# An antibody Fv against an Asgard hydrogenase maturation protease

The surface this antibody covers on its target, a hydrogenase maturation protease from the Asgard group, consists mainly of an exposed loop, the strand that follows it and nearby helices. It offers polar side chains, hydrophobic patches and backbone groups able to form hydrogen bonds. All structures and binding effects described here are computed, and none has been measured.

Target sequence, possibly a single domain of the protein: MKIAIIGLGNPIVGDDAVGIRVLDYIKENKILPYFVDIMVDVSLSGIGLVELFRGYDKVIIIDSMQSNQFEPGTVLRLNPDQFVSALHVSDYHNMDFFTAYEFGKEIYDDLPSNEQIVILGIEINYITVFSEQLSPEIKSKFNEIVNDVYQFIENEINQEKEIIRNVL

Starting Fv: VH: QVQLVQSGAEVKKPGASVKVSCKASGYTFIYHSIHWVRQAPGQGLEWMGWIKPKIGETNYTQMFQGRVTMTRDTSISTAYMEVSRLRSDDTAVYYCARIPLGTPLGRYDDVWGKGTTVTVSS VL: QSALTQPPSASGSPGQSVTISCTGTSSDVGLSDDVSWYQQHPGKAPKLMIYEVSNRPSGVPDRFSGSKSGNTASLTVSGLQAEDEADYYCSSVGRNLILVFGGGTKLTVL

Predicted structure:
């Protein structure tokens, strides 16, 4: 069993970096099983991002989102269809994640199934401010966000173990 | 404590419009979408659309494009749904609902209004 | 003509189990991994019983369970009780948060 955890974000665009900051903290301060690979500060998008999924049984993406439906700092578990605005590329430049993943399935034979790709979206108030720092609002909630993300990661790992047990 | 309170029953003639209100209390109104769902007598549930109260963004089912308008007033935590050019087959109970997208940890509660009966008859 | 197909009725005796199916008809409007089940008694608003295929909200008894295999989701009501007599709707969430409801199943407790 191999699980990839990928943090996405732009490190110089304030709260857009929250996924990267959270995953960095988890990498340095939390215990994860040996079969979990952590990829922080990934700047790839589209098919380049999907190529990183190759050979994994499950992929967990940690990213910011602006759904305008949740209090900033809320952490949600989403499937790929639900995370239409999660990628850190403007709407006019690239295939959305779902399109890139479906295309990748035509090219690669070792991608995880759609059900094994999970996005942990962190709601932010979008602020077009160039900064290496998180906003005061997100900073004040950072520990809660880390704990929520870490609990989701543990739940996904346990769910994957349950699937293996029930197939046997 | 969390609740959605809808306006009262309406009787309309064909060709008129109806506007139903949905007042939210017990939570932060702008951070949760409001869905509108209708149910004709003896029929199933039919999704009409949603509104995101923070920015006023809407998405309507194709059947209602051009006839439905969803709005909100954030100062009084109230969503509105208006159907124009009413027909007799628009006779239904109209519900507003707060239906979460995705799964926050430990919480997935929808909240439904009690419904507003709209009768369209000549 | 819902994109989600449910049997129009189901029945069981008290104490038995009943399973209600929900099948999508295409990938564009078919069954997603965000499947919910609603219970509706006459004259009342729908009540959420299952979300995301198999999870129960707080206060929903564990005799209500959900599952999904391929393009078919199932609601199982075990230990059937008289108050379980109601209409049951599946729903699915598509892209851009579009909800689709099944046609509904009237569950009768004999």
């Amino acid at each position: 069993m191999k699980i990839a955890i990928i943090g996405l974000g732009n490190p110089i665009v304030g709260d857009d970096a929250v996924g990267i900051r959270v995953l960095d903290y988890i990498k340095e301060n939390k215990i994860l099983p040996y079969f979990v690979d952590i990829m922080v500060d990934v700047s790839l998008s589209g098919i380049g991002l999907v190529e990183l999924f190759r050979g994994y049984d499950k992929v967990i993406i940690i990213d910011s989102m602006q759904s305008n439906q949740f209090e900033p700092g809320t952490v949600l578990r989403l499937n790929p269809d639900q995370f239409v605005s999660a990628l850190h590329v403007s709407d006019y430049h690239n295939m959305d994640f779902f399109t890139a993943y479906e295309f990748g399935k035509e090219i690669y034979d070792d991608l995880p199934s759609n059900e094994q790709i999970v996005i942990l979206g962190i709601e932010i108030n979008y602020i077009t401010v160039f900064s290496e720092q998180l906003s005061p609002e997100i900073k004040s909630k950072f520990n809660e966000i880390v704990n929520d993300v870490y609990q989701f990661i543990e739940n996904e790992i346990n769910q994957e173990k349950e699937i293996i047990r029930n197939v046997l | 404590q969390v609740q959605l309170v809808q306006s009262g029953a309406e009787v309309k003639k064909p060709g008129a419009s109806v506007k139903v209100s949905c007042k939210a209390s017990g939570y932060t109104f702008i951070y949760h979408s409001i869905h509108w769902v209708r149910q004709a007598p003896g029929q199933g549930l039919e999704w009409m659309g949603w509104i995101k109260p923070k920015i006023g963004e809407t998405n309507y089912t194709q059947m209602f494009q051009g006839r439905v308008t969803m709005t909100r007033d954030t100062s009084i935590s109230t969503a509105y749904m208006e159907v124009s050019r009413l027909r007799s087959d628009d006779t239904a109970v109209y519900y507003c609902a707060r239906i979460p997208l995705g799964t926050p940890l430990g919480r997935y509660d929808d909240v439904w209004g009690k419904g507003t009966t709209v009768t369209v008859s000549s | 003509q819902s994109a989600l197909t449910q049997p129009p009725s189901a029945s069981g005796s008290p104490g038995q189990s009943v399973t209600i199916s929900c099948t999508g008809t295409s990938s564009d409007v078919g069954l997603s991994d965000d499947v919910s089940w609603y219970q509706q008694h006459p004259g009342k608003a729908p009540k959420l019983m299952i979300y995301e295929v198999s999870n129960r909200p707080s206060g929903v008894p564990d005799r209500f369970s959900g599952s999904k295999s391929g393009n078919t989701a199932s609601l199982t009501v075990s230990g059937l009780q008289a108050e379980d007599e109601a209409d049951y709707y599946c729903s699915s969430v598509g892209r851009n948060l579009i909800l689709v409801f099944g046609g509904g199943t009237k569950l009768t407790v004999l």

Numbering is sequential along each chain. Antibody residues are labelled heavy or light, and all others belong to the target.

At the start, heavy Tyr31, Ser33, Lys52, Lys54 and Ile55 meet the target loop from Ser67 to Pro72. In CDR-H3, heavy Pro104 rests on strand residue Leu76, and heavy Leu105 on the helix bearing Asp148 and Phe152. Light Asp34 hydrogen-bonds to Gln82. Each trial is compared with the best design so far.

## The target loop and adjoining strand

Trial 1 makes heavy T103G and P104L, and predicted affinity falls sharply. Heavy Thr103 had only grazed the strand, while heavy Pro104 lay against Leu76. The variant has no reliable placement on the target. Adding glycine and removing proline both free the backbone, so CDR-H3 may lose its shape.

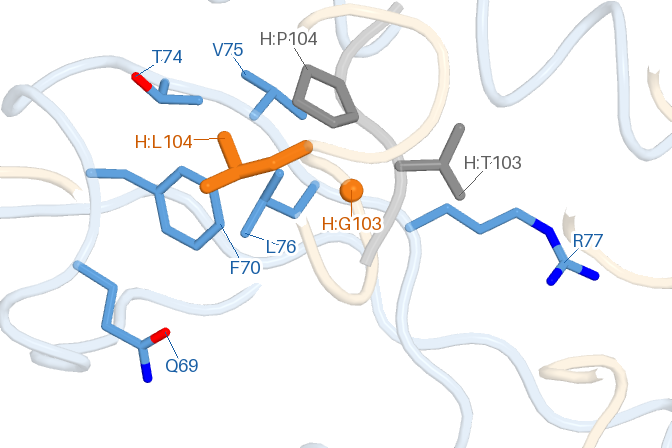
Heavy T103G and P104L overlaid on the earlier pose near Val75, Leu76 and Arg77, with old side chains gray, new ones orange and target residues blue. Dashes in these pictures mark polar contacts in a single prediction; the text counts only contacts that most of the models share.

In trial 2, heavy I30L, S33T and P104G make the modelled interaction much weaker. No dependable pose remains. Heavy Ile30 had scarcely reached Asn68, but heavy Ser33 had hydrogen-bonded to Gln69. Glycine at heavy 104 also lacks the ring that covered Leu76, so several explanations are possible.

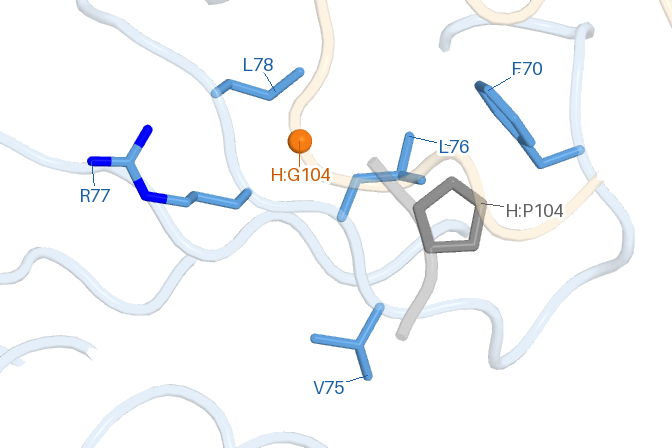
Heavy P104G overlaid on the earlier pose beside Phe70 and Leu76.

Trial 3 combines heavy Y31L and S33G with light D34L and is expected to reduce affinity greatly. Heavy Tyr31 had lain across Phe70, Glu71 and Pro72, with a backbone hydrogen bond to Phe70. The other changes remove side chains that hydrogen-bonded to Gln69 and Gln82. With no convincing pose, these possible losses cannot be separated.

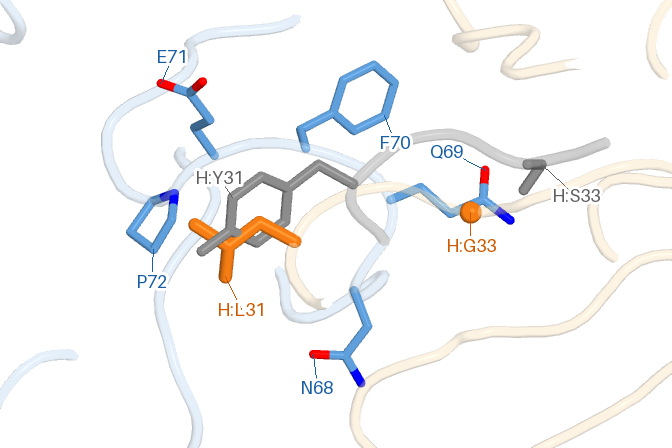
Heavy Y31L and S33G beside the target loop from Asn68 to Pro72.

With heavy K52I and G102L in trial 4, predicted affinity rises sharply. Heavy Ile52 gives up the lysine's hydrogen bond to the Ser67 backbone and packs against Asn68 and Gln69. Heavy Leu102 covers Phe70, Leu76 and Leu78, where glycine made little contact; burying this hydrophobic patch is a plausible source of the gain. Heavy Leu105 gains a backbone hydrogen bond to Val75, heavy Pro104 shifts from Leu76 to Phe70, and light Asp34 loses its bond to Gln82. Both changes are carried forward.

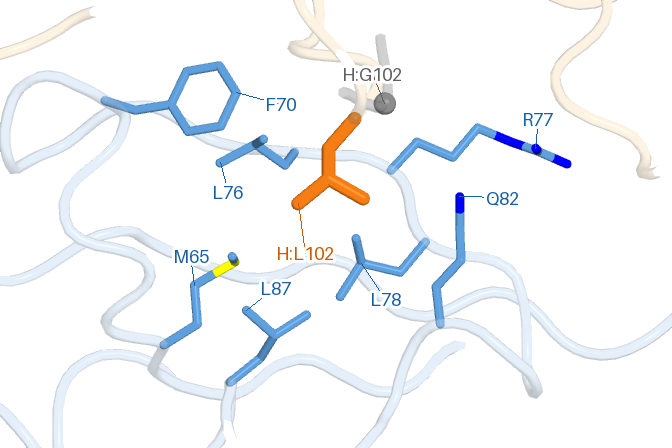
Heavy G102L among Phe70, Leu76 and Leu78.

Trial 5 introduces heavy K54R, I55F and L102Y, leaving predicted affinity about the same. Heavy Tyr102 keeps the leucine's contacts and also reaches Met65 and Ser67, so the patch appears to have room for a ring. Heavy Phe55 still touches Asn68, while heavy Arg54 keeps the lysine's hydrogen bond to Asn125 but loses Asn68. Gains and losses may cancel, and the changes are not kept.

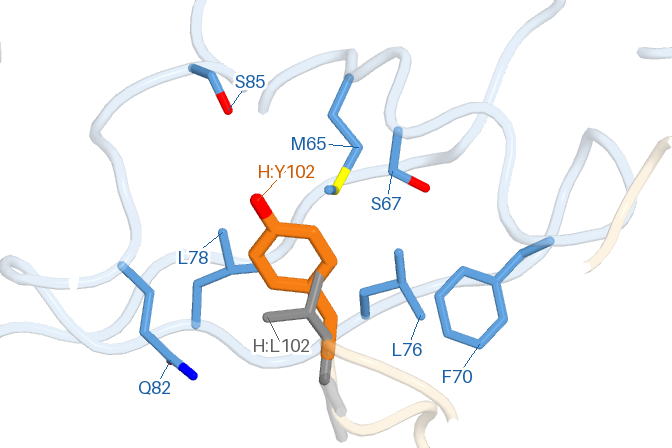
Heavy L102Y near Met65, Ser67, Phe70, Leu76 and Leu78.

For heavy P104I with light D34G, in trial 6, the modelled interaction gets far weaker and the pose becomes uncertain. Light Asp34 was by now only brushing Gln82, whereas heavy Pro104 packed against Phe70. Isoleucine is hydrophobic too, which suggests that proline's shape matters more than its oily character.

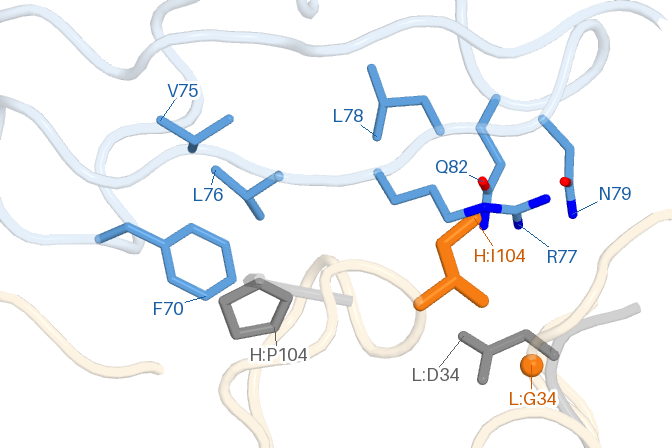
Heavy P104I and light D34G overlaid on the earlier pose near Phe70, Leu76 and Gln82.

## The loop from Asn68 to Pro72 and the patch beside it

Trial 7, heavy Y31D and S33Q, is expected to reduce affinity. Heavy Asp31 keeps the backbone bond to Phe70 but no longer reaches Pro72, and it puts a negative charge by Glu71. Heavy Gln33 touches Gln69 without the serine's hydrogen bond, and heavy Lys54 loses its bond to Asn68. The fit around the loop seems looser overall.

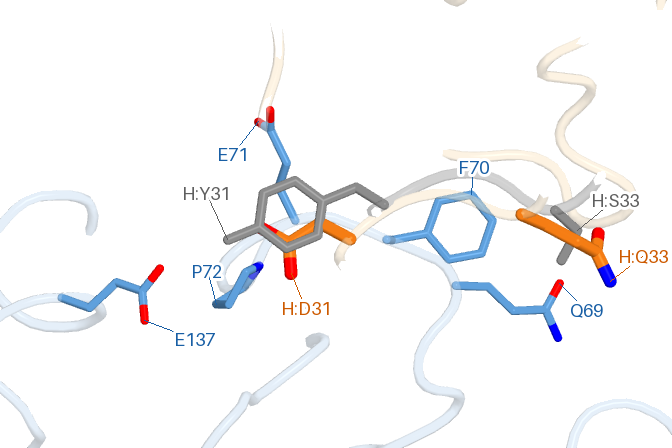
Heavy Y31D and S33Q beside Gln69, Phe70, Glu71 and Pro72.

Predicted affinity under heavy Y31L, heavy K54S and light D33T, in trial 8, falls steeply. The variant cannot be placed with confidence. Leucine lacks the tyrosine's broad face, and serine is probably too short to reach Asn68 and Asn125 as heavy Lys54 did. Light Asp33 had made only marginal contact with Asn79.

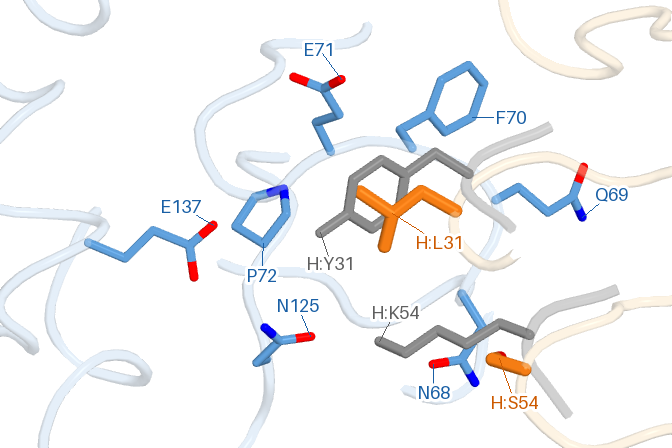
Heavy Y31L and K54S near Asn68, Phe70, Pro72 and Asn125.

Trial 9 pairs heavy L102E with light R95Q, and the modelled interaction gets much weaker, with no settled pose. Light Arg95 had no stable target contact. The likelier cause is a carboxylate placed among Phe70, Leu76 and Leu78, where it would shed water without gaining a charged partner.

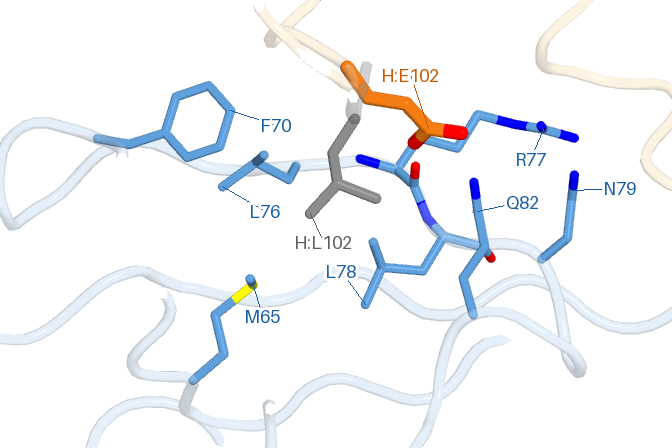
Heavy L102E overlaid on the earlier pose among Phe70, Leu76 and Leu78.

In trial 10, heavy Y31L, I52R and L102M bring a large fall in predicted affinity. No trustworthy pose emerges. Methionine keeps heavy 102 hydrophobic, but the tyrosine over Phe70 to Pro72 is gone and a long, charged arginine replaces the isoleucine at Asn68 and Gln69. Any of these could contribute.

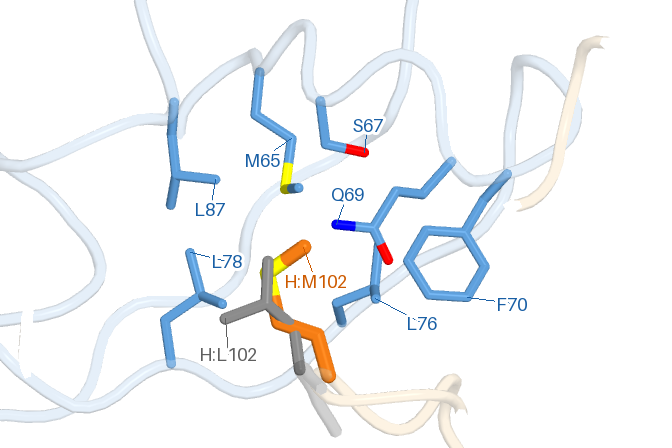
Heavy L102M near Met65, Phe70, Leu76 and Leu78.

## The strand, flanking helices and loop edge

Trial 11 makes heavy T103V, heavy D110N and light S32G, which together are expected to enhance affinity. Heavy Val103 keeps the threonine's backbone hydrogen bond to Arg77, and the other two positions have no lasting target contact before or after. Heavy Pro104 takes over Leu76 from heavy Leu102. These contacts do not clearly explain the gain. All three changes are carried forward.

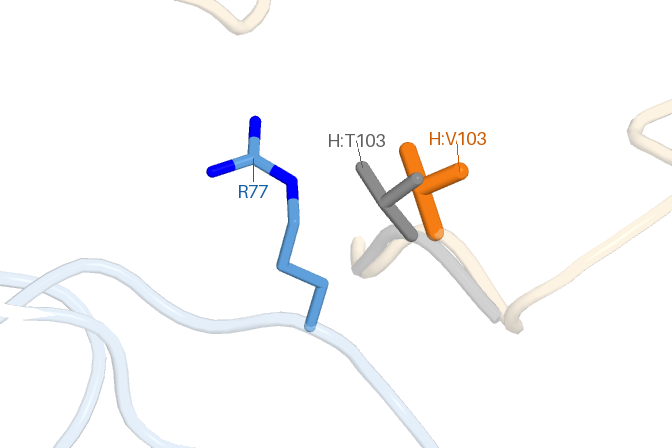
Heavy T103V beside Arg77.

Heavy P100D and light D34S, in trial 12, leave the modelled interaction essentially unchanged. Heavy Asp100 touches Phe70 as the proline did, and light Ser34 comes just within reach of Gln82. Heavy Tyr31 loses its backbone bond to Phe70 and heavy Lys54 its bond to Asn68, so neither bond seems indispensable. The trial 11 design stays.

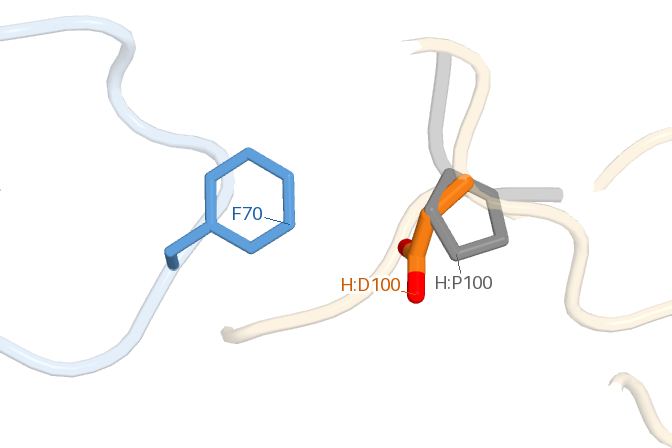
Heavy P100D beside Phe70.

With heavy Y31L, L102F and L105G in trial 13, predicted affinity drops heavily and no clear pose is found. Glycine removes the side chain that lay against Val75, Leu120, Asp148 and Phe152, and the tyrosine on the loop is again missing. Since heavy 102 accepted a tyrosine earlier, its new ring is the less likely cause.

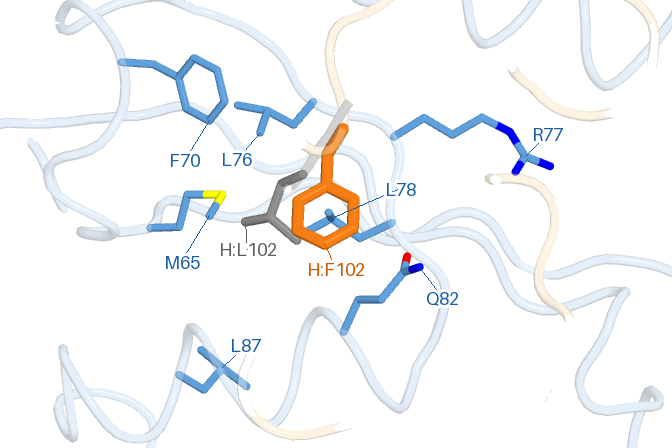
Heavy L102F among Phe70, Leu76, Leu78 and Gln82.

Trial 14 tests heavy V103W, heavy L105F and light D33E, and the modelled interaction gets far weaker. Heavy Trp103 loses the backbone bond to Arg77. Heavy Phe105 keeps the bond to Val75 but no longer packs against that residue or Leu120, lying instead on Asp148, Gln151 and Phe152. The added bulk may pry CDR-H3 off the strand. Light 33 remains away from the target.

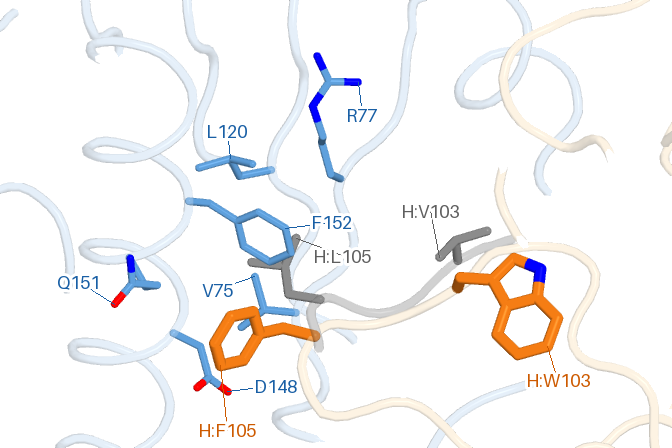
Heavy L105F and V103W near Val75, Arg77, Leu120 and Phe152.

In trial 15, heavy Y31W, heavy P104Y and light L97M are expected to reduce affinity substantially. Heavy Trp31 still covers Phe70 to Pro72 but loses the backbone bond. Heavy Tyr104 extends beyond Leu76 to Phe70 and Thr74, and light Met97 reaches Ser85. However, heavy Leu105 loses both its bond and its packing with Val75. The new contacts apparently do not make up for poorer alignment along the strand.

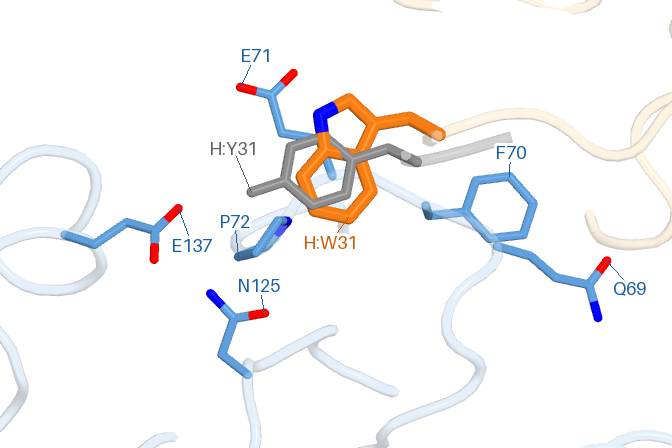
Heavy Y31W against Phe70, Glu71 and Pro72.

Trial 16 combines heavy I52K and P100N, and predicted affinity falls. Heavy Lys52 regains its hydrogen bond to the Ser67 backbone but leaves Asn68. Heavy Asn100 still touches Phe70, while heavy Pro104 slides from Leu76 to Thr74. A similar slide was tolerated in trial 12, so the contacts leave the cause unclear.

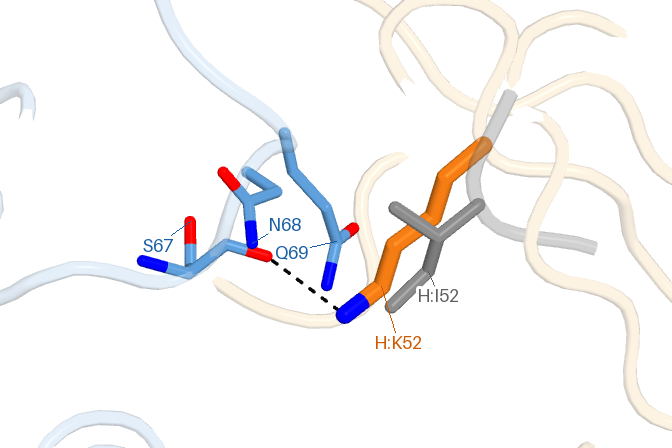
Heavy I52K beside Ser67, Asn68 and Gln69.

For heavy I52K with light D34S, in trial 17, predicted affinity holds about level. Heavy Lys52 bonds to the Ser67 backbone while keeping the isoleucine's contacts with Asn68 and Gln69, and light 34 stays clear of the target. The changes are not kept. Lysine's acceptability here suggests that heavy G102L supplied most of the gain in trial 4, and that heavy P100N contributed to the loss in trial 16.

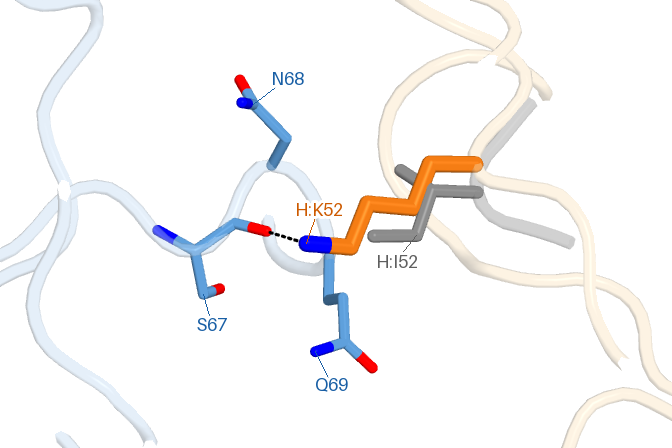
Heavy I52K at the target loop, with Ser67, Asn68 and Gln69.

## The whole interface

The best design overall comes from trial 11 and carries heavy K52I, G102L, T103V and D110N with light S32G. Its predicted affinity is far above that of the starting Fv, although the modelled interface is only moderately certain.

Final Fv: VH: QVQLVQSGAEVKKPGASVKVSCKASGYTFIYHSIHWVRQAPGQGLEWMGWIIPKIGETNYTQMFQGRVTMTRDTSISTAYMEVSRLRSDDTAVYYCARIPLLVPLGRYDNVWGKGTTVTVSS VL: QSALTQPPSASGSPGQSVTISCTGTSSDVGLGDDVSWYQQHPGKAPKLMIYEVSNRPSGVPDRFSGSKSGNTASLTVSGLQAEDEADYYCSSVGRNLILVFGGGTKLTVL

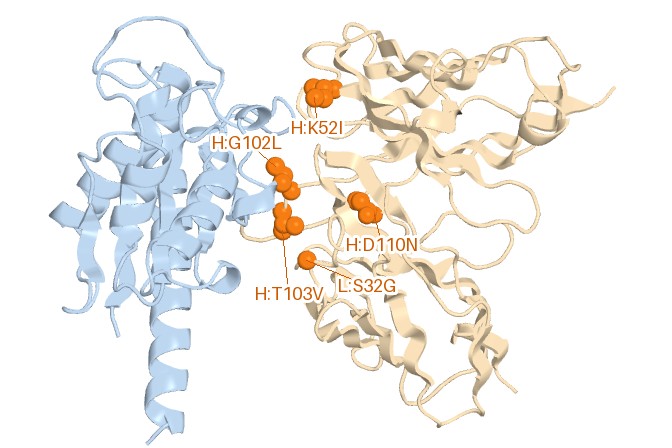
The final complex, with the target pale blue, the antibody pale orange and side chains that differ from the start as orange spheres.

The predictions favor an interface carried by the heavy chain, with CDR-H3 making backbone hydrogen bonds to Val75 and Arg77. Heavy 102 suits a sizeable, uncharged side chain over Phe70 and Leu78, such as leucine or possibly tyrosine. The preferred run continues with a compact valine at heavy 103, proline at heavy 104 over Leu76, and leucine at heavy 105 against Val75, Leu120 and Phe152.

At the target loop, the predictions favor heavy Tyr31 across Phe70 to Pro72, a small hydrogen-bonding heavy Ser33 at Gln69, and a long basic side chain at heavy 54 reaching Asn125. Heavy 52 accepts isoleucine or lysine. The light chain adds a salt bridge from light Glu52 to Arg77, which no trial tests.

The changes to avoid are replacing heavy Tyr31 or Pro104, putting an acid at heavy 102, and using glycine or bulky rings at heavy 103 and 105. Each was tried only alongside other changes, so these cautions are inferred from the pattern of predictions.